A target helix that displays aromatic and aliphatic side chains beside a cluster of acids poses an awkward problem: a binder has to cover greasy surface without stripping water from charges it cannot pair. Such was the site on CMP-N-acetylneuraminic acid synthetase faced by this 69-residue minibinder. All structures and binding effects described here were computed, and none was measured.

Target sequence: MKVVSFIPIKLNNQRLPGKNLLDLAGRPVCDYLFNTVAGIDEIDEKYVYCSDEKICPYIPDKLTFKKRDARLDGYLVKGLEIIEAFVNDVDADIYVLTHVTQPFTKADSIRNALARVVSGEYDSAFSAVALQDYMWYKGKPFNYDLTDIVRTQELEPVYMETGAFFIFRKEVFTKLHRRIGEHPYIYEIDQFEAVDIDTQEDFDFAKVVAEYLKRNN

Starting binder: MTPEEDEQLLLRRIGRLGRMFRRRRASVAYGRAHPNAPRRSKRRHARNTARLLAAIKALMAETMAILFQ

Here is the predicted structure of the unmutated complex.
């Protein structure tokens, strides 16, 4: 069984220019996830999927640069198009998709979720945060009773997908054109793993988290 | 205050920041999804989103002060 990871990355970011290379508590943003993935021995091949060779000096030895078509950098290009391009370029039984913009993703979270897909218990897995908040959808309560308002910690969790990782068997993508199959494992990640960098404000928060994590190391 | 009490305070503040960022992200997405809402509604929403950002910035400044004291 062949397990391949890929890290799609675009260096020309509009909302936060150069975000993947910004200094985050002494290291480039991308360095955090690159080294996390590098340490996962259960992954047979590990690719950084990028059109711009400027990323190459940042790639650790255990990861391999895989050049992607520059057309995939386009503003309107959808995530499934990038996944399709990689699946066509590199064959595997299981694909592991991760993003450098969630720099605090833990290797153990990826390992544990991957094991569930490898075992055949699940056809896919994805990272999620458990939300225990009073929620409304289309003008109505979604997850609680207005006449019996339980404490929020007593609510059945609603899971919100994160971009930290998606793990899927090849046939999930080739047959369903999806990164999440019919039998997904929902892996709950913690508050640090859930940090996602898209805007300057996100980056400022990531700095707080990174400094906290350095202090406790 | 003990080192253990300081650590628990930092963890609670970081957790609160995470929840506030998720709320702000949702608030911004809502505004983008409703460009044709009445002008009064859009202004109220923008003010509420700005207040949330201001609260986030204040809490981040306090948290950084604790981290670097």
């Amino acid at each position: 069984m062949k397990v391949v990871s890929f890290i799609p990355i675009k260096l020309n970011n509009q909302r936060l220019p150069g975000k993947n290379l910004l200094d985050l508590a002494g290291r480039p943003v991308c360095d955090y996830l690159f080294n996390t993935v590098a340490g996962i021995d259960e992954i047979d091949e590990k690719y950084v999927y990028c059109s711009d060779e400027k990323i190459c000096p940042y790639i650790p030895d255990k990861l391999t640069f895989k050049k992607r078509d520059a057309r995939l950098d386009g503003y309107l290009v959808k995530g499934l198009e990038i996944i399709e391009a990689f699946v066509n370029d590199v064959d595997a039984d299981i694909y592991v998709l991760t993003h450098v913009t969630q720099p605090f993703t833990k290797a153990d979270s990826i390992r544990n979720a991957l094991a569930r897909v490898v075992s055949g218990e699940y056809d896919s897995a994805f990272s999620a945060v458990a939300l225990q908040d009073y929620m409304w959808y289309k003008g109505k309560p979604f997850n609680y009773d207005l006449t019996d308002i339980v404490r929020t910690q007593e609510l059945e969790p609603v899971y919100m997908e994160t971009g930290a990782f998606f793990i899927f068997r090849k046939e999930v993508f080739t047959k369903l054109h999806r990164r999440i199959g019919e039998h997904p494992y929902i892996y709950e990640i913690d508050q640090f793993e859930a940090v996602d960098i898209d805007t300057q404000e996100d980056f400022d928060f990531a700095k707080v988290v990174a400094e906290y994590l350095k202090r406790n190391n | 205050m003990t080192p253990e009490e300081d650590e628990q305070l930092l963890l609670r503040r970081i957790g609160r920041l995470g929840r506030m960022f998720r709320r702000r992200r949702a608030s911004v997405a809502y505004g983008r999804a409703h460009p044709n809402a009445p002008r009064r509604s859009k202004r109220r929403h923008a003010r509420n989103t700005a207040r949330l950002l201001a609260a986030i910035k204040a809490l981040m400044a306090e948290t950084m002060a604790i981290l670097f004291q």

Two binder helices lay against the target's Phe192, Phe205, Val208 and Tyr212, with its Glu201, Asp202 and Asp204 at one end of the site and Glu211, Arg215 and Asn216 at the other. Below, positions up to 69 are the binder's and higher ones the target's. A script chose the swaps and made each design from the reference, the best-ranked binder up to that point.

## Design 1: L53A

Leu53, on the binder's second helix, rested against the target's Glu201. With L53A, predicted binding was poorer, and the starting binder remained the reference. No reliable pose emerged, but alanine was probably too short to supply leucine's packing.

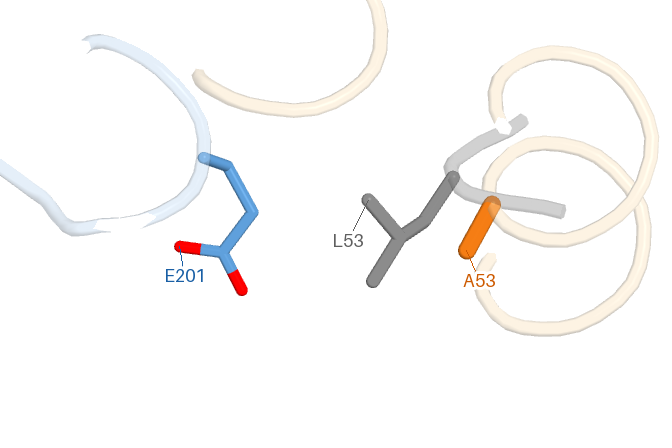
L53A beside Glu201, with the old side chain gray, the new one orange and the target blue. Each close-up shows one of several predicted models, with close polar atoms joined by dashes; the discussion ignores those that don't recur across predictions.

## Design 2: L10Y

Leu10, on the first helix, leaned on the target's Tyr212. Grafting L10Y onto the reference loosened its modelled grip, so leucine stayed. The variant could not be placed with confidence; perhaps a rigid, hydroxyl-bearing ring fitted less well than a compact aliphatic group.

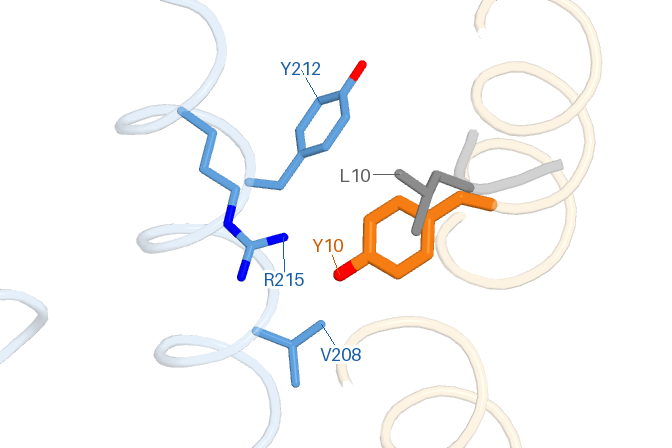
L10Y with the target's Val208, Tyr212 and Arg215.

## Design 3: M60E/L67I

On the second helix, Met60 touched the target's Asp204, Phe205 and Val208, while Leu67 touched Val208 and Tyr212. The takeaway for M60E/L67I was that predicted binding improved, and this became the reference.

Ile67 lay against Glu211, Tyr212 and Arg215, and Glu60 kept Val208 while sitting near the like-charged Asp204. Elsewhere, binder Lys57 gained a salt bridge to Asp204 and Met64 reached Glu211, though Arg22 lost the target's Met160. The gains may have outweighed the repulsion, but neither swap could be credited alone.

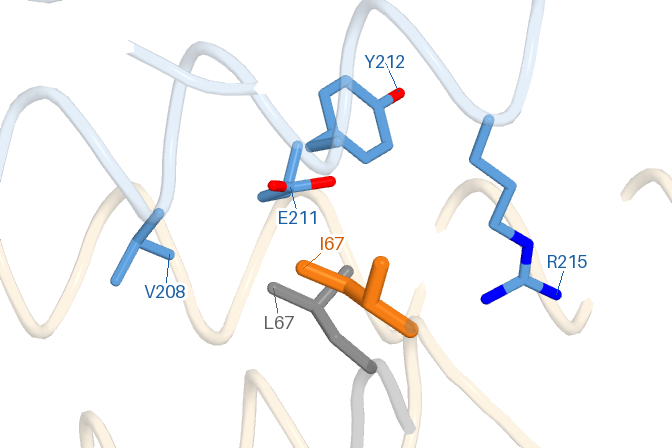
L67I with the target's Val208, Glu211, Tyr212 and Arg215.

## Design 4: T63F/M64K

Thr63 and Met64, on the second helix, both covered the target's Val208, and Met64 also met Glu211. By the model's reckoning, T63F/M64K was a far weaker binder than the reference, and it was dropped. It had no dependable pose. Crowding by the ring or burial of lysine's charge beside Val208 could each have been responsible.

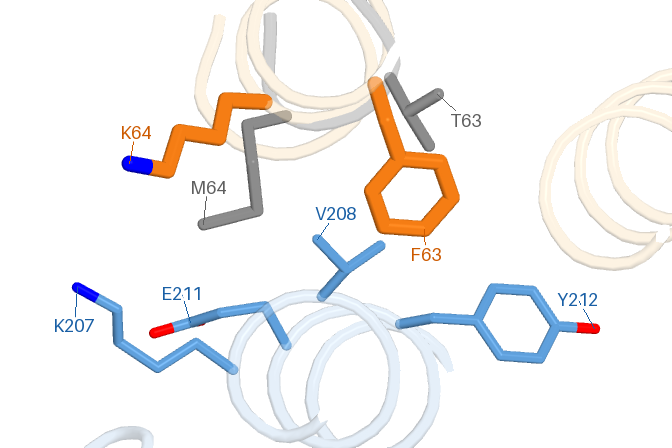
T63F/M64K laid onto the earlier pose, with the target's Lys207, Val208, Glu211 and Tyr212.

## Design 5: E60K

Glu60 lay on the target's Val208, close to Asp204, and E60K reversed its charge. Against the reference, the prediction came out about even, so Glu60 was retained.

Lys60 still touched Val208 but now neighboured the target's Lys207, exchanging one like-charge encounter for another. Binder Arg24 gained a salt bridge to Glu201 as Lys57 lost its own to Asp204. These changes plausibly cancelled.

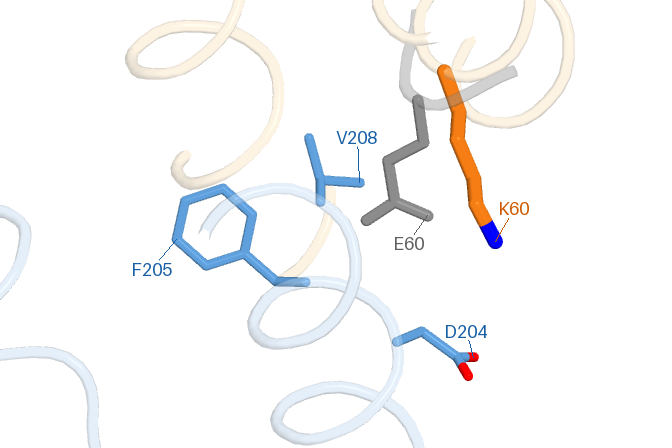
E60K with the target's Asp204, Phe205 and Val208.

## Design 6: E7V

Glu7, early in the first helix, lay against the target's Tyr212 and hydrogen-bonded to both it and Asn216. Once E7V was made, binding was expected to be far poorer, and the reference stood. No convincing complex resulted. A valine side chain cannot make either hydrogen bond, which likely mattered.

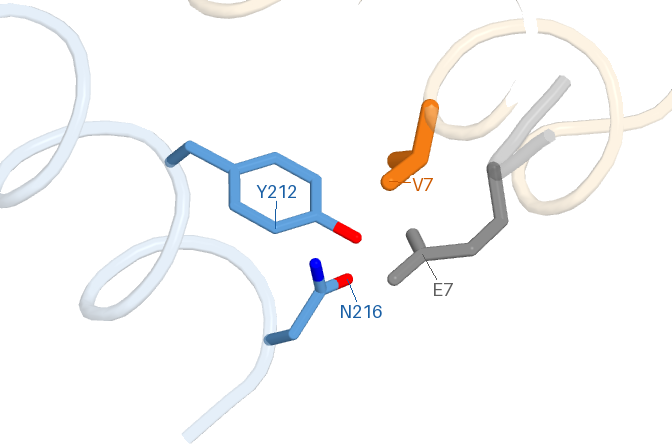
E7V laid onto the earlier pose, with the target's Tyr212 and Asn216.

## Design 7: I67K

Ile67, near the binder's C-terminus, nestled among the target's Glu211, Tyr212 and Arg215. Introducing I67K greatly loosened the predicted grip, and the swap was discarded. The pose was uncertain. Lysine might have paired with Glu211, but it presumably sacrificed compact nonpolar packing and brought positive charge toward Arg215.

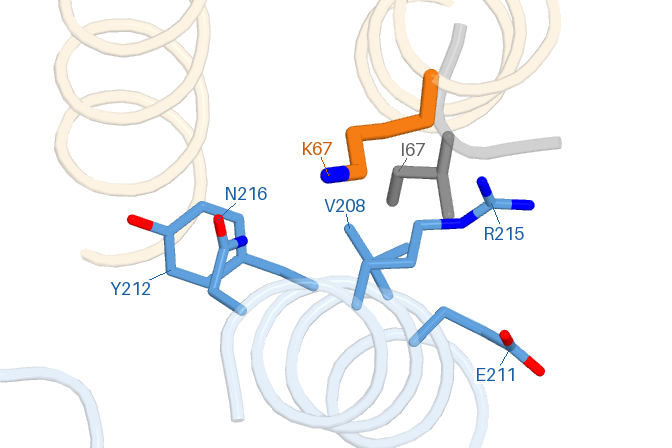
I67K with the target's Val208, Glu211, Tyr212, Arg215 and Asn216.

## Design 8: I67D

I67D put an acid where isoleucine met those same three target residues. Here computed binding deteriorated sharply, and Ile67 stayed. Again there was no trustworthy pose. With both charges disfavoured, the position seemed to depend on hydrophobic contact with the tyrosine ring and the carbon stems of its charged neighbours.

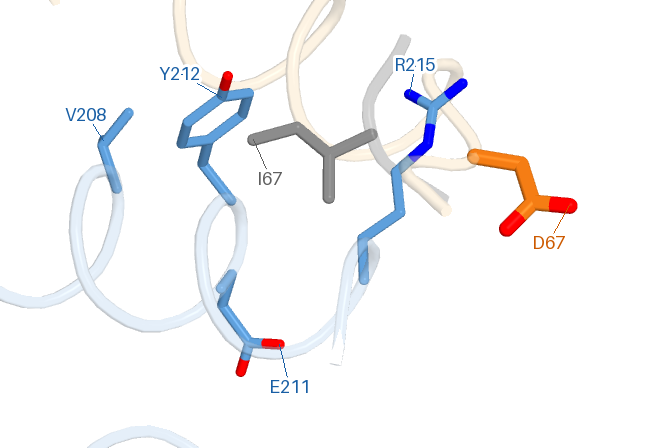
I67D laid onto the earlier pose, with the target's Val208, Glu211, Tyr212 and Arg215.

## Design 9: D6I

Asp6, on the first helix, had no persistent contact with the target. The model rated D6I a stronger binder than the reference, and it was carried forward.

Ile6 only grazed the target's Arg215, while the distant Glu60 gained packing against Asp204. These contacts hardly explained the improvement.

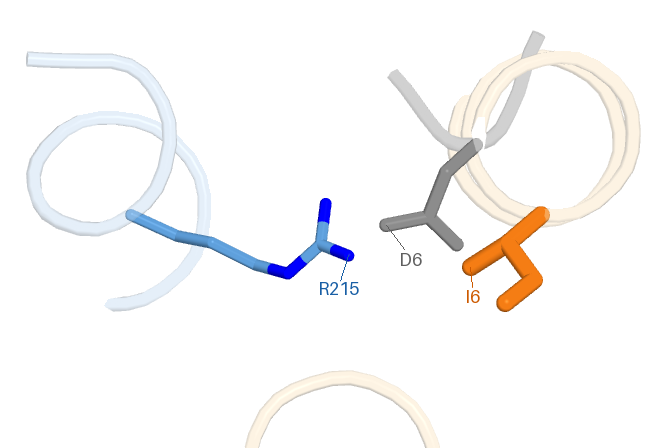
D6I with the target's Arg215.

## Design 10: E7I

E7I replaced the glutamate hydrogen-bonded to the target's Tyr212 and Asn216 with a hydrophobe larger than valine. Set against the reference, its predicted binding was far worse, so Glu7 remained. The binder found no well-defined position. Taken with E7V, this suggested that branched nonpolar bulk could not stand in for the carboxylate.

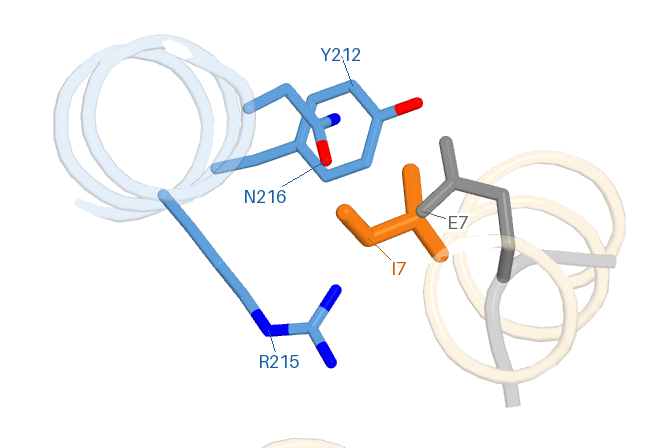
E7I laid onto the earlier pose, with the target's Tyr212, Arg215 and Asn216.

## Design 11: F68P

Phe68, at the end of the second helix, rested on the target's Glu211. With F68P, expected binding was much poorer, and phenylalanine was kept. No secure pose was obtained. Proline removes both the ring and a backbone hydrogen-bond donor, so lost packing and a disturbed helix end were both plausible causes.

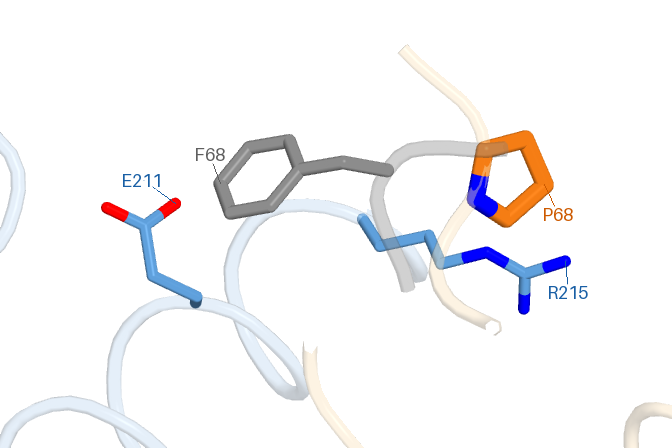
F68P laid onto the earlier pose, with the target's Glu211 and Arg215.

## Design 12: I14T

Ile14, on the first helix, bridged the target's Phe192 and Tyr212. Putting I14T into the reference severely weakened its modelled hold, and the swap was not kept. Its placement was unresolved. Threonine retains the branching but is smaller and polar, probably a poor match for two aromatic rings.

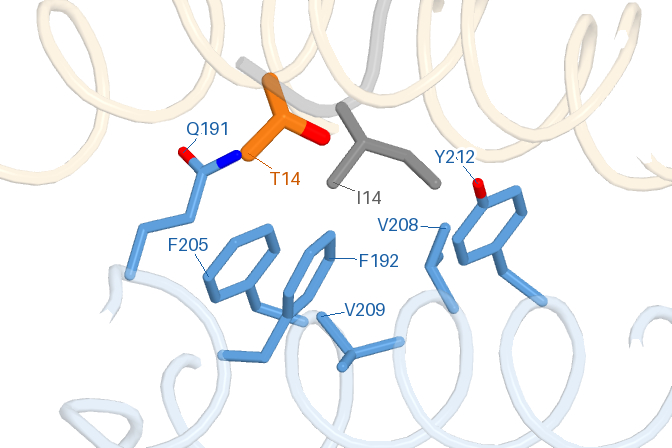
I14T laid onto the earlier pose, with target residues including Phe192, Phe205 and Tyr212.

## Design 13: L17F

Leu17, one turn further along, sat against the target's Phe205. The upshot of L17F was a steep fall in predicted binding, leaving the reference unchanged. There was no credible pose to inspect. Two phenyl rings can pack well, but this spot may have lacked the room or the angle.

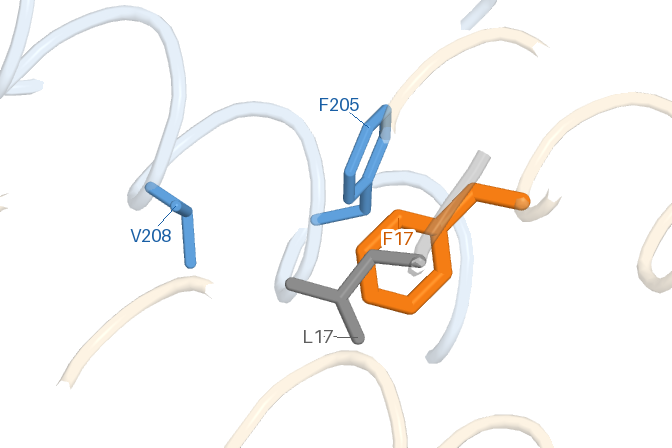
L17F with the target's Phe205 and Val208.

## Design 14: I14V

I14V trimmed a single carbon from the side chain spanning the target's Phe192 and Tyr212. As modelled, the variant was a much weaker binder than the reference, so Ile14 stayed. It too lacked a firm pose. Since valine is nonpolar, lost volume offered an explanation common to both this swap and I14T.

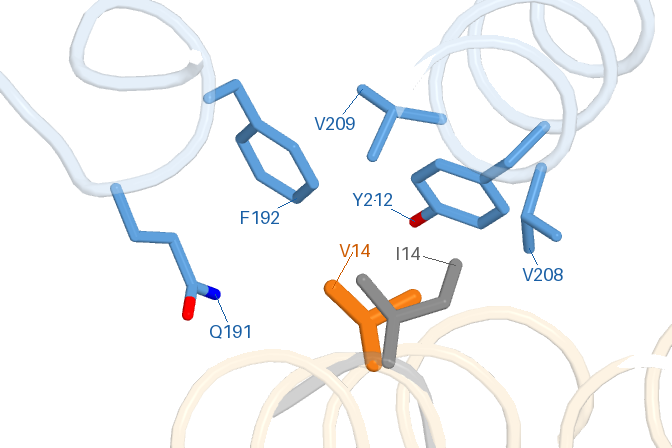
I14V laid onto the earlier pose, with target residues including Phe192, Val209 and Tyr212.

## Design 15: I14Q/F21K

On the first helix, Ile14 contacted the target's Phe192 and Tyr212, and Phe21 contacted Glu201. Compared with the reference, I14Q/F21K came out far worse in predicted binding and was set aside. Without a reliable complex, any pairing of Lys21 with Glu201 was speculative. Losing Ile14 might have sufficed, but the two effects were not separated.

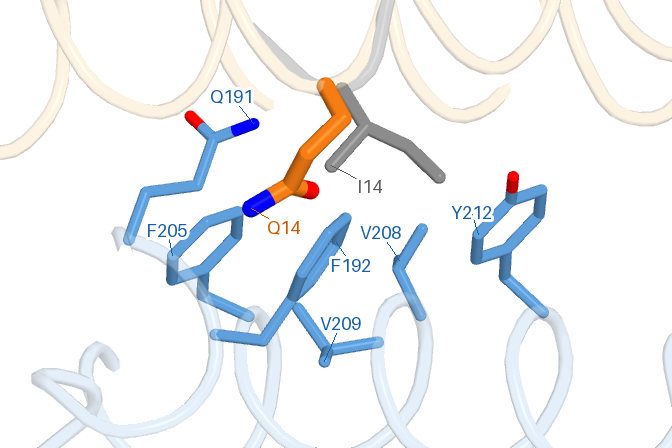
I14Q laid onto the earlier pose, with target residues including Phe192, Phe205 and Tyr212.

## Design 16: L53H/E60H

On the second helix, Leu53 now only brushed the target's Glu201, while Glu60 lay against Asp204 and Val208. When L53H/E60H was made, binding was predicted to be far poorer, and neither swap was kept. The binding geometry was unclear. The rigid, polar imidazoles may have fitted badly at either position or both.

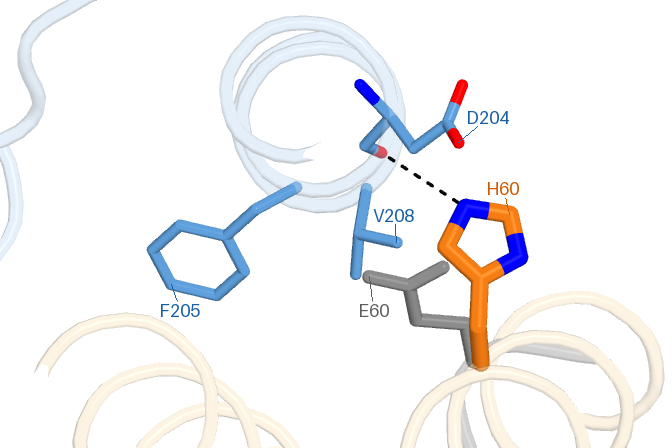
E60H with the target's Asp204, Phe205 and Val208.

## Design 17: R25K

Arg25, on the first helix, made only glancing contact with the target's Asp196 and Asp202. Grafting on R25K tightened the predicted grip, and this design became the reference.

Lys25 formed a salt bridge with Asp202, and neighbouring Arg24 gained one with Glu201. The charge was unchanged, so the benefit probably came from geometry, with the smaller ammonium group settling more readily among the acids.

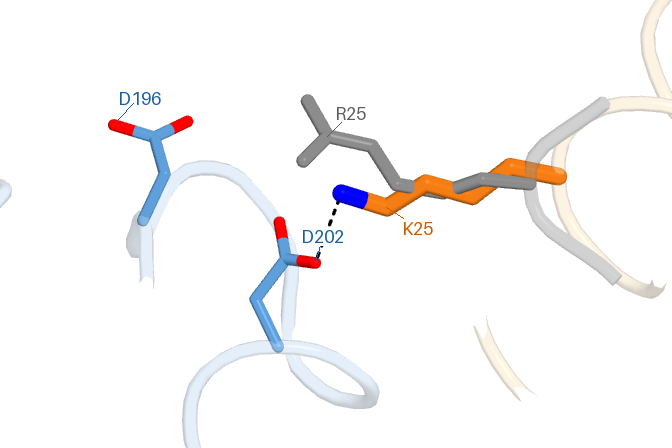
R25K with the target's Asp196 and Asp202.

## Design 18: F21L

Phe21 now lay against two target acids, Glu201 and Asp202. By the model's reckoning, F21L was a stronger binder than the reference, and it was adopted.

Leu21 kept Glu201 and touched Phe205 in place of Asp202. The smaller side chain apparently turned its nonpolar surface toward a more suitable partner.

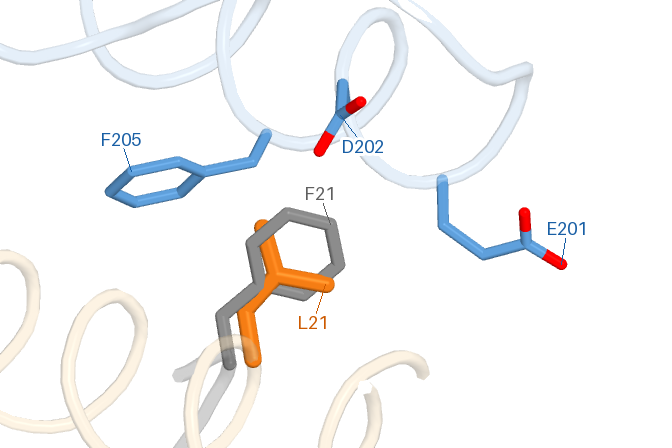
F21L with the target's Glu201, Asp202 and Phe205.

## What the predictions favored

The best design overall carried D6I/F21L/R25K/M60E/L67I and was predicted to bind far better than the start, with a confidently modelled interface.

Final binder: MTPEEIEQLLLRRIGRLGRMLRRRKASVAYGRAHPNAPRRSKRRHARNTARLLAAIKALEAETMAIIFQ

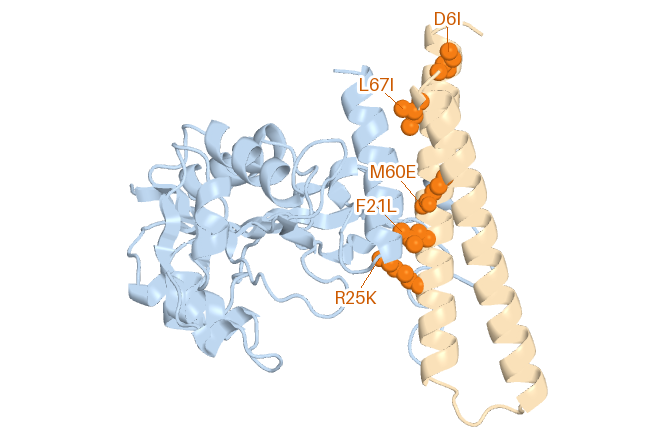
The whole final complex, with the target pale blue, the binder pale orange and side chains that differ from the start as orange spheres.

The predictions favored a closely fitted aliphatic face over the target's Phe192, Phe205 and Tyr212, built from binder Leu10, Leu11, Ile14, Leu17 and Leu21, although Leu11 was never varied. Beside it, they favored Glu7 hydrogen-bonding to Tyr212 and Asn216. On the second helix, Thr63 and Met64 covered Val208, Ile67 gave nonpolar contact with Glu211, Tyr212 and Arg215, and Phe68 lay on Glu211.

At the acidic end, the preferred design paired Arg24 with Glu201, Lys25 with Asp202 and Lys57 with Asp204. Position 60 accepted glutamate or lysine, and position 6 preferred isoleucine to aspartate for unclear reasons.

The predictions argued against aromatic rings at 10 or 17, smaller or polar residues at 14, branched hydrophobes at 7, either charge at 67, alanine at 53 and proline at 68. T63F/M64K, I14Q/F21K and L53H/E60H were disfavored as pairs. Over the target's aromatic patch, side-chain size and shape appeared to matter alongside hydrophobicity.